Q: The target is a hydrogenase expression/formation protein from Cellvibrionales.

Target sequence: MTLDTDIIFTTEQQKTTGNVLPLLHEIRHALDTLVDEKKPTIIDLRRIPLSADDEEKLETFLGTGEVRAEISALGPTVLQETLYSGVWIETHYNEHDEVMGKFITIATAPHILLAQDSDMEAGLTRLTHDLDTPLPSTGGSSPDDPPVEQR

Starting binder: MEFTLYNYPEETDDELTVYASITDPEEFEGLDEDDDEYEELAELLKRAVASTLNEYLRDEGRTNVRFTEENVEVYISESGTVYFRLTARKRR

Here is the predicted structure of the unmutated complex.
Amino acid sequence: MTLDTDIIFTTEQQKTTGNVLPLLHEIRHALDTLVDEKKPTIIDLRRIPLSADDEEKLETFLGTGEVRAEISALGPTVLQETLYSGVWIETHYNEHDEVMGKFITIATAPHILLAQDSDMEAGLTRLTHDLDTPLPSTGGSSPDDPPVEQR
Amino acid sequence: MEFTLYNYPEETDDELTVYASITDPEEFEGLDEDDDEYEELAELLKRAVASTLNEYLRDEGRTNVRFTEENVEVYISESGTVYFRLTARKRR
Repeated sequence: MTLDTDIIFTTEQQKTTGNVLPLLHEIRHALDTLVDEKKPTIIDLRRIPLSADDEEKLETFLGTGEVRAEISALGPTVLQETLYSGVWIETHYNEHDEVMGKFITIATAPHILLAQDSDMEAGLTRLTHDLDTPLPSTGGSSPDDPPVEQR
Repeated sequence: MEFTLYNYPEETDDELTVYASITDPEEFEGLDEDDDEYEELAELLKRAVASTLNEYLRDEGRTNVRFTEENVEVYISESGTVYFRLTARKRR
């Protein structure tokens, strides 16, 4: 690829936003695409050169919406809806509470929250097996009782 | 092509840091960071922004810093927005 146009700097009249304003416009464009085409976008904040001041301004602007989800693990993942429906902050922690990844996810719901087909199949298998094993809720079976027909 | 300087430089006694971006994503959309084309474009953009910033600062009367591609961090988003951070030590 080559750069075959004139290259110049243009200053914008801005308060100290650094790369926040262009990132907010990228988020707006991604949300427009979500609305129009139902296509999600994931923006990796750790890749974007942002100052600490920029990160604070971005999160303050996006705000805190009504939905929060946490995937509990030795390295938890937190998903926080922003004030803009369809725009989520997704933070990945390690087991020492350090941020290992941070994303803006533009989606109806972050895909990471969805049960995957293989996980659902394993869940069905496990539930089926556990229901064939004596449980307090299904207790009362004895060697002398006839089997209970299941649906 | 226009690099947009969104903020005044952050300046200490020893360093100058500049944030810039290209927000016209027509040619840069859809690049995968793992593609060889991404790395080629990223290197071209680092050289271009450094050269352009040096000319801009010289025209503003600033001669105690000089940027090279080694002083440039670049990210090209999937949507084609290009983000830069340039950090250089002051000379003299």

A: All structures and binding effects here come from computation, not from measurement.

Q: The first mutant combines L53->Y and Y83->I. The binder's L53 has no steady target contact, while Y83 lies against the target's N19, P22, L23, I48 and P49 and hydrogen-bonds to E26. What happens?

A: It comes out far behind in the prediction, and cannot be placed reliably on the target. Either substitution could be responsible, so the starting binder remains the working design.

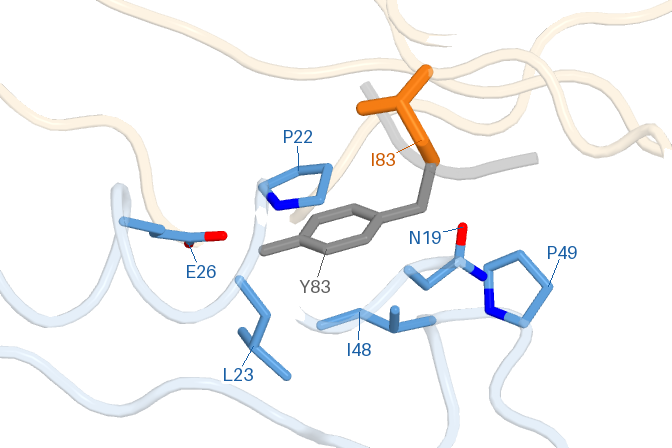
Y83->I, old side chain gray and new orange, with the target's N19, P22, L23, E26, I48 and P49 in blue. Only one of the repeated predictions is pictured each time, with dashes for its possible hydrogen bonds; the text follows the consensus of the predictions, so the two can differ.

Q: What about R85->M? The arginine rests on the target's P49 and hydrogen-bonds to the backbone of L50.

A: This mutant is inferior by the score, and its binding position is uncertain. Methionine keeps a long side chain but lacks the positive charge, which may matter against this acidic target.

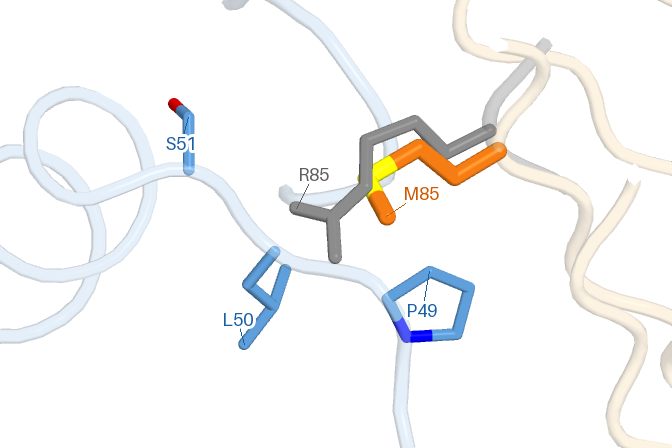
R85->M beside the target's P49, L50 and S51.

Q: And N7->F, where the first strand's asparagine touches the target's G18?

A: It comes out ahead in the prediction and becomes the working design. F7 lies along the target's T11, E12 and Q13, with backbone hydrogen bonds to E12 and Q14. The binder's Y8 also reaches the target's K15 and T16, though some contacts elsewhere disappear. Phenylalanine suits strands better than asparagine does, so it probably helps extend the pairing between the chains.

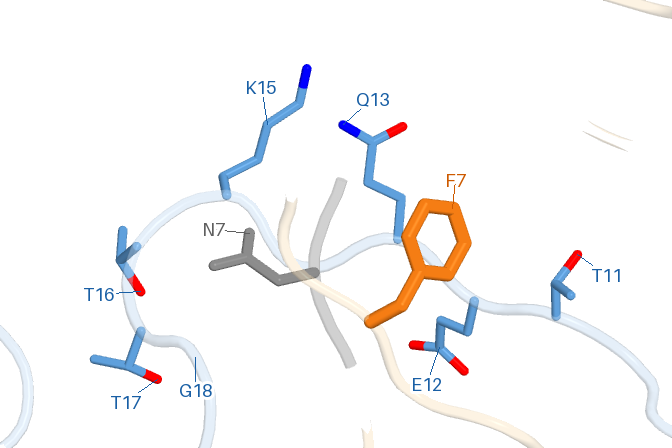
N7->F along the target's T11 to Q13 and K15 to G18.

Q: Y83->F removes the hydroxyl that bonds to the target's E26. Does that matter?

A: The score is essentially level, and Y83 stays. The ring keeps its other contacts, and the binder's T81 now bonds to the target's E26, perhaps compensating.

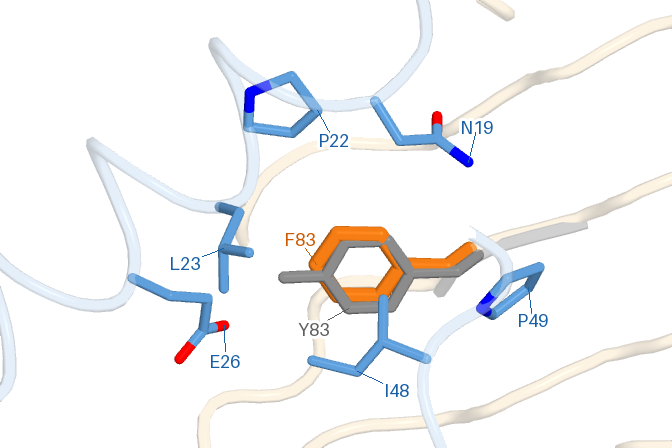
Y83->F among the target's N19, P22, L23, E26, I48 and P49.

Q: How does A20->Q fare? The alanine only grazes the target's N19.

A: It falls behind in the prediction. Glutamine merely brushes the target's T16 and N19, while the binder's F7 loses its packing against the target's T11 to Q13. The larger side chain may disturb the neighboring strand.

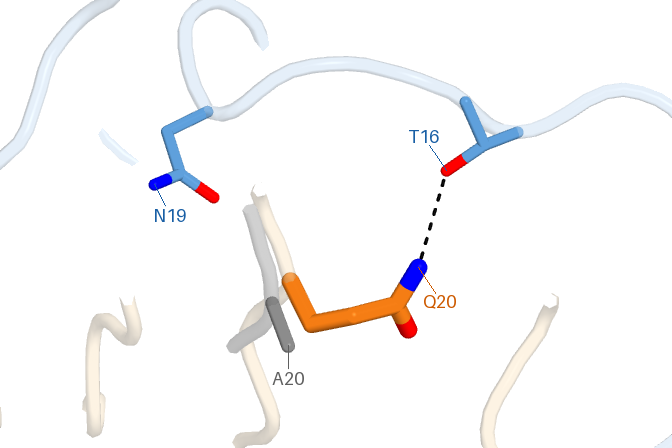
A20->Q near the target's T16 and N19.

Q: P9->N replaces a proline resting on the target's Q13. Any effect?

A: The prediction hardly moves, so proline stays. Asparagine makes only faint contact with the target's Q13, suggesting that this packing contributes little.

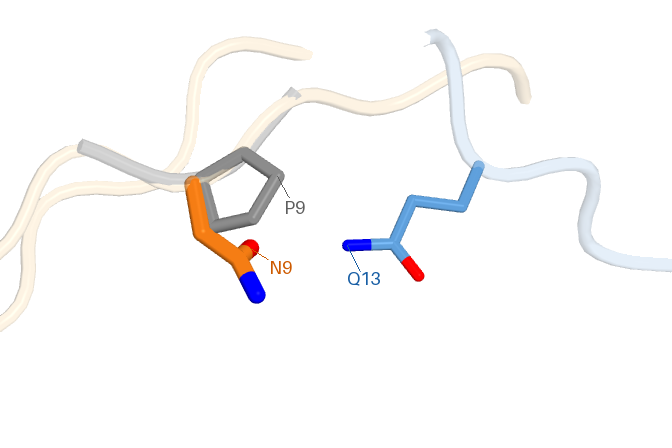
P9->N beside the target's Q13.

Q: What of L45->Y with R85->D? The helix residue L45 touches the target's I7, and R85 sits on the target's P49.

A: By the score, the pair is far inferior. Y45 reaches the target's I7 and F9, and D85 still meets P49, but the binder's Y83 loses the target's P22 and L23. Charge reversal beside an acidic target could hurt, as could the bulkier tyrosine; their effects cannot be separated.

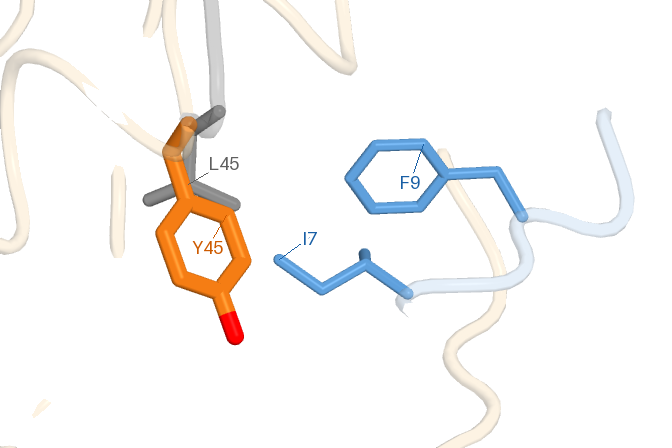
L45->Y beside the target's I7 and F9.

Q: And S21->N, on the second strand, where serine touches the target's P22?

A: This one is superior by the score and is carried forward. Asparagine keeps that contact and adds a hydrogen bond to the target's N19. Its amide probably reaches a polar partner that serine is too short to engage well.

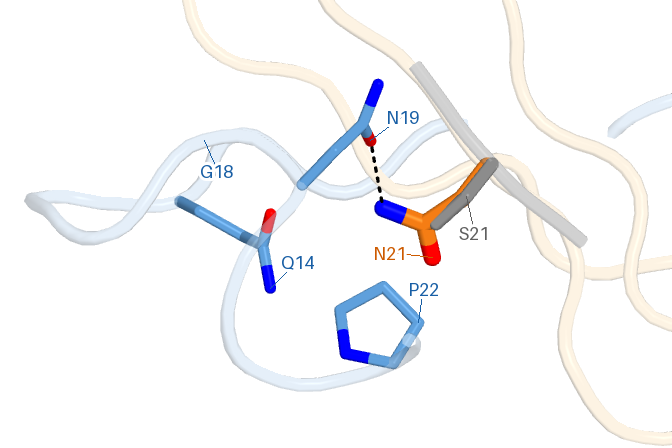
S21->N with the target's Q14, G18, N19 and P22.

Q: In the working design, Y56 hydrogen-bonds to the target's Q13. What does Y56->W do?

A: The two finish about even in the prediction, and tyrosine is retained. Tryptophan scarcely reaches the target's Q13, so the bond appears dispensable.

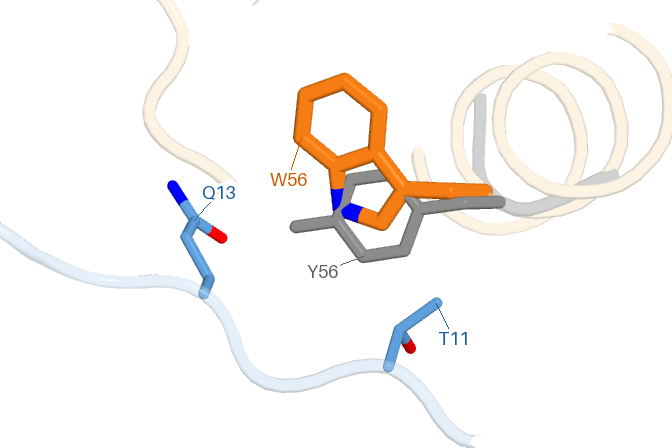
Y56->W near the target's T11 and Q13.

Q: Now F3->I with S77->A. F3 lies against the target's I7 and F9 and pairs with the backbone of I8 and T10; S77 hydrogen-bonds to the target's E26.

A: The mutant comes out behind in the prediction. I3 preserves the backbone pairing and the contact with the target's F9, but both it and the binder's L45 lose the target's I7. A77 cannot hydrogen-bond through its side chain. Thinner hydrophobic packing, the missing bond, or both could be the cause.

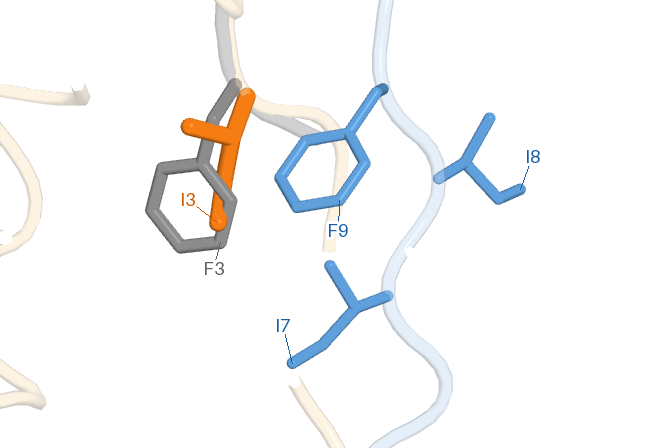
F3->I beside the target's I7, I8 and F9.

Q: How about R85->K, replacing the arginine that contacts the target's P49 and L50 backbone?

A: The score is practically unchanged, and arginine stays. Lysine still rests on the target's P49 but loses the hydrogen bond. Given the methionine result, positive charge seems to matter more than that bond.

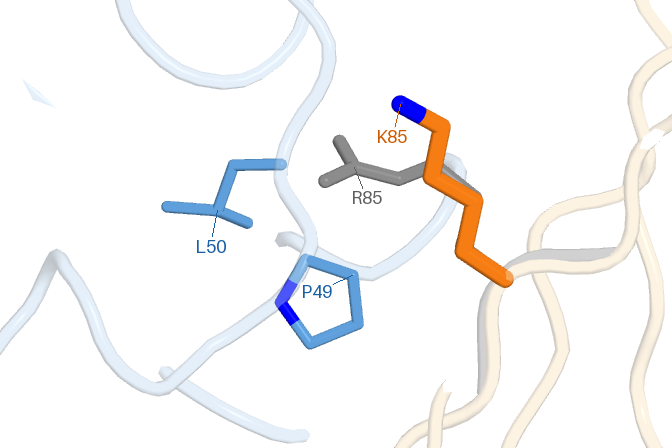
R85->K beside the target's P49 and L50.

Q: And R85->W, at that same contact with the target's P49 and L50?

A: It lands far behind in the prediction. Tryptophan touches the target's P49, but the bond to L50 goes, along with the binder's Y83 contact to the target's L23 and its F84 backbone bond to the target's N19. A bulky, uncharged ring probably displaces this strand.

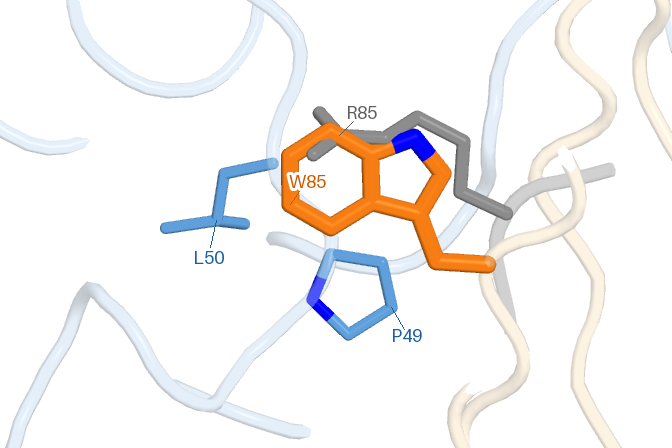
R85->W beside the target's P49 and L50.

Q: What about I22->V with Y83->L? I22 touches the target's F9, while Y83 covers the target's patch around P22 and P49 and bonds to E26.

A: Together they are superior by the score, giving a new working design. V22 keeps the target's F9, and L83 contacts only N19, P22 and P49. The binder's Y19 and N21 now engage the target's T17, the latter through a hydrogen bond to its backbone, and the binder's Y75 gains the target's P49. Smaller side chains may let the sheet settle better, though this mutant alone cannot apportion credit.

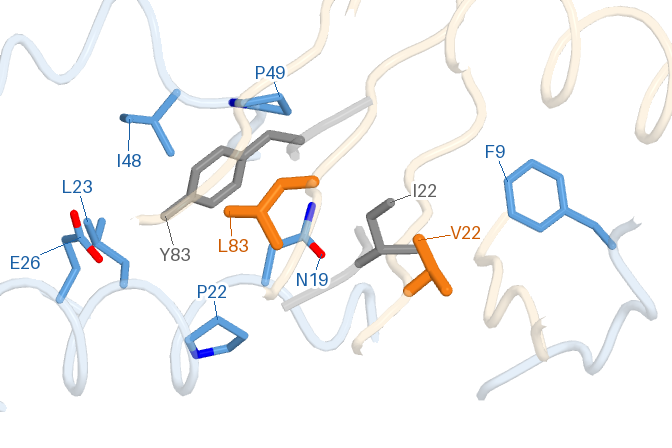
Y83->L and I22->V with the target's F9, N19, P22, L23, E26, I48 and P49.

Q: E73->D shortens a side chain that hardly reaches the target's P49. The result?

A: It is inferior by the score. Aspartate is just as peripheral, and the binder's R85 loses its bond to the target's L50. Since lysine at 85 does without that bond, the contacts leave this result unexplained.

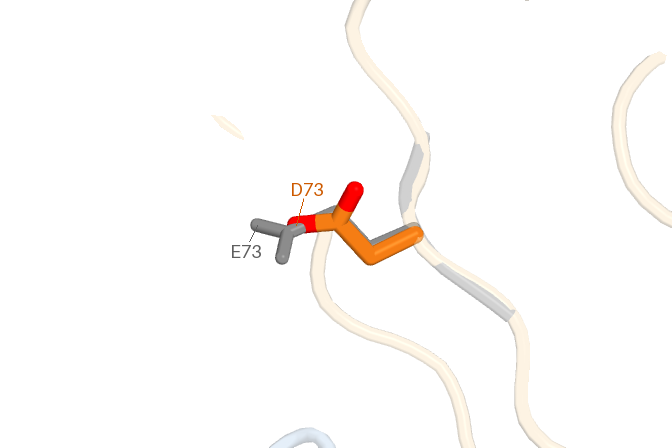
E73->D, with no target residue close enough to be drawn.

Q: What does L83->F do, where leucine meets the target's N19, P22 and P49?

A: Phenylalanine comes out behind in the prediction. It adds the target's L23, E26 and I48, yet the binder's Y19 and N21 lose the target's T17, and Y75 loses its P49 contact. The ring seems to gain local packing at its neighbors' expense, which supports leucine's value in this design.

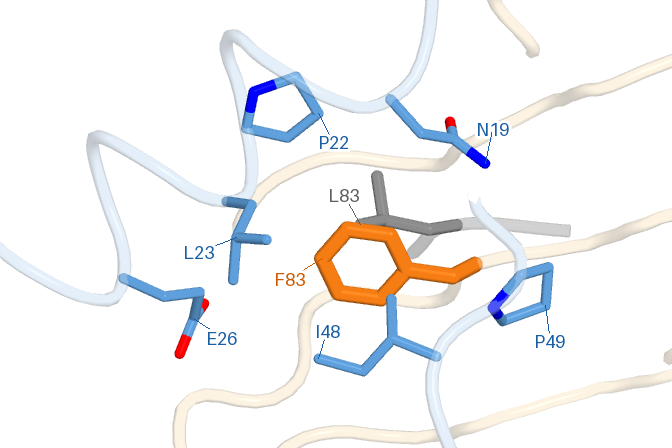
L83->F among the target's N19, P22, L23, E26, I48 and P49.

Q: And Y56->W together with L83->F, replacing the tyrosine bonded to the target's Q13 and that same leucine?

A: The combination is inferior by the score. W56 only skims the target's Q13, while F83 brings the same gains and losses as before. Phenylalanine is the likelier cause, since it is unfavorable alone and Y56->W is neutral in an earlier design.

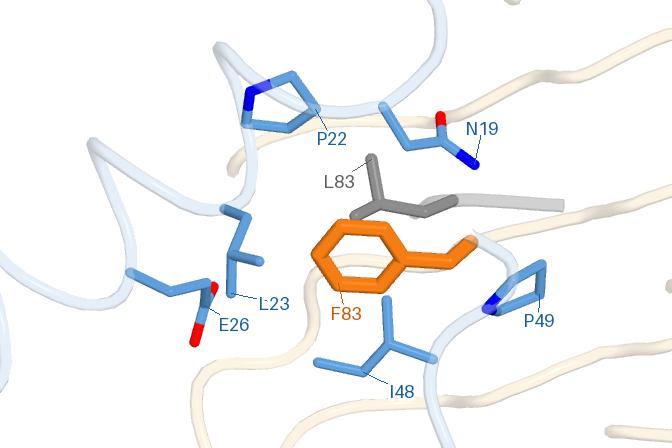
L83->F in the double mutant, with the target's N19, P22, L23, E26, I48 and P49.

Q: Which design is best overall?

A: The one carrying N7->F, S21->N, I22->V and Y83->L. It comes out far ahead of the start in the prediction, with a confidently modelled interface.

Final binder: MEFTLYFYPEETDDELTVYANVTDPEEFEGLDEDDDEYEELAELLKRAVASTLNEYLRDEGRTNVRFTEENVEVYISESGTVLFRLTARKRR

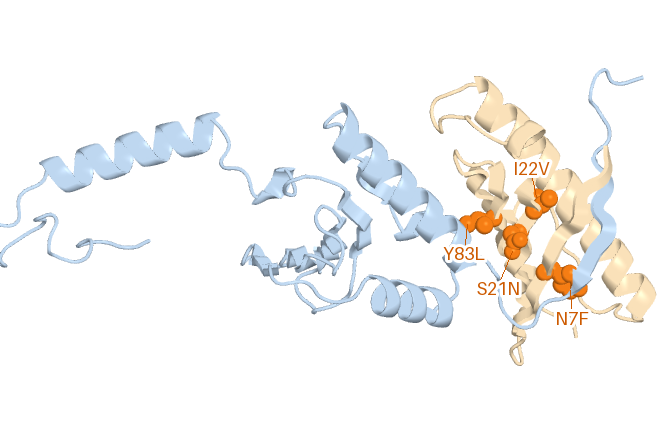
The final complex, target pale blue and binder pale orange, with side chains that differ from the start as orange spheres.

Q: What does this target want from a binder?

A: The predictions favor a first strand that pairs with the target's backbone from D6 to Q14, with phenylalanine at binder position 7. Hydrophobic side chains at binder positions 3, 5, 22 and 45 cover the target's I7 and F9. On the binder's sheet, they favor asparagine at 21 to bond with the target's T17 and N19, leucine at 83 against the target's P22 and P49, and a long, positive side chain at 85. Binder positions 9 and 56 tolerate the substitutions tried.

They disfavor glutamine at binder position 20, aspartate at 73, methionine or tryptophan at 85, and phenylalanine in place of leucine at 83. The pairs L53->Y with Y83->I, L45->Y with R85->D, and F3->I with S77->A are also predicted to hurt, though the individual culprits are unresolved.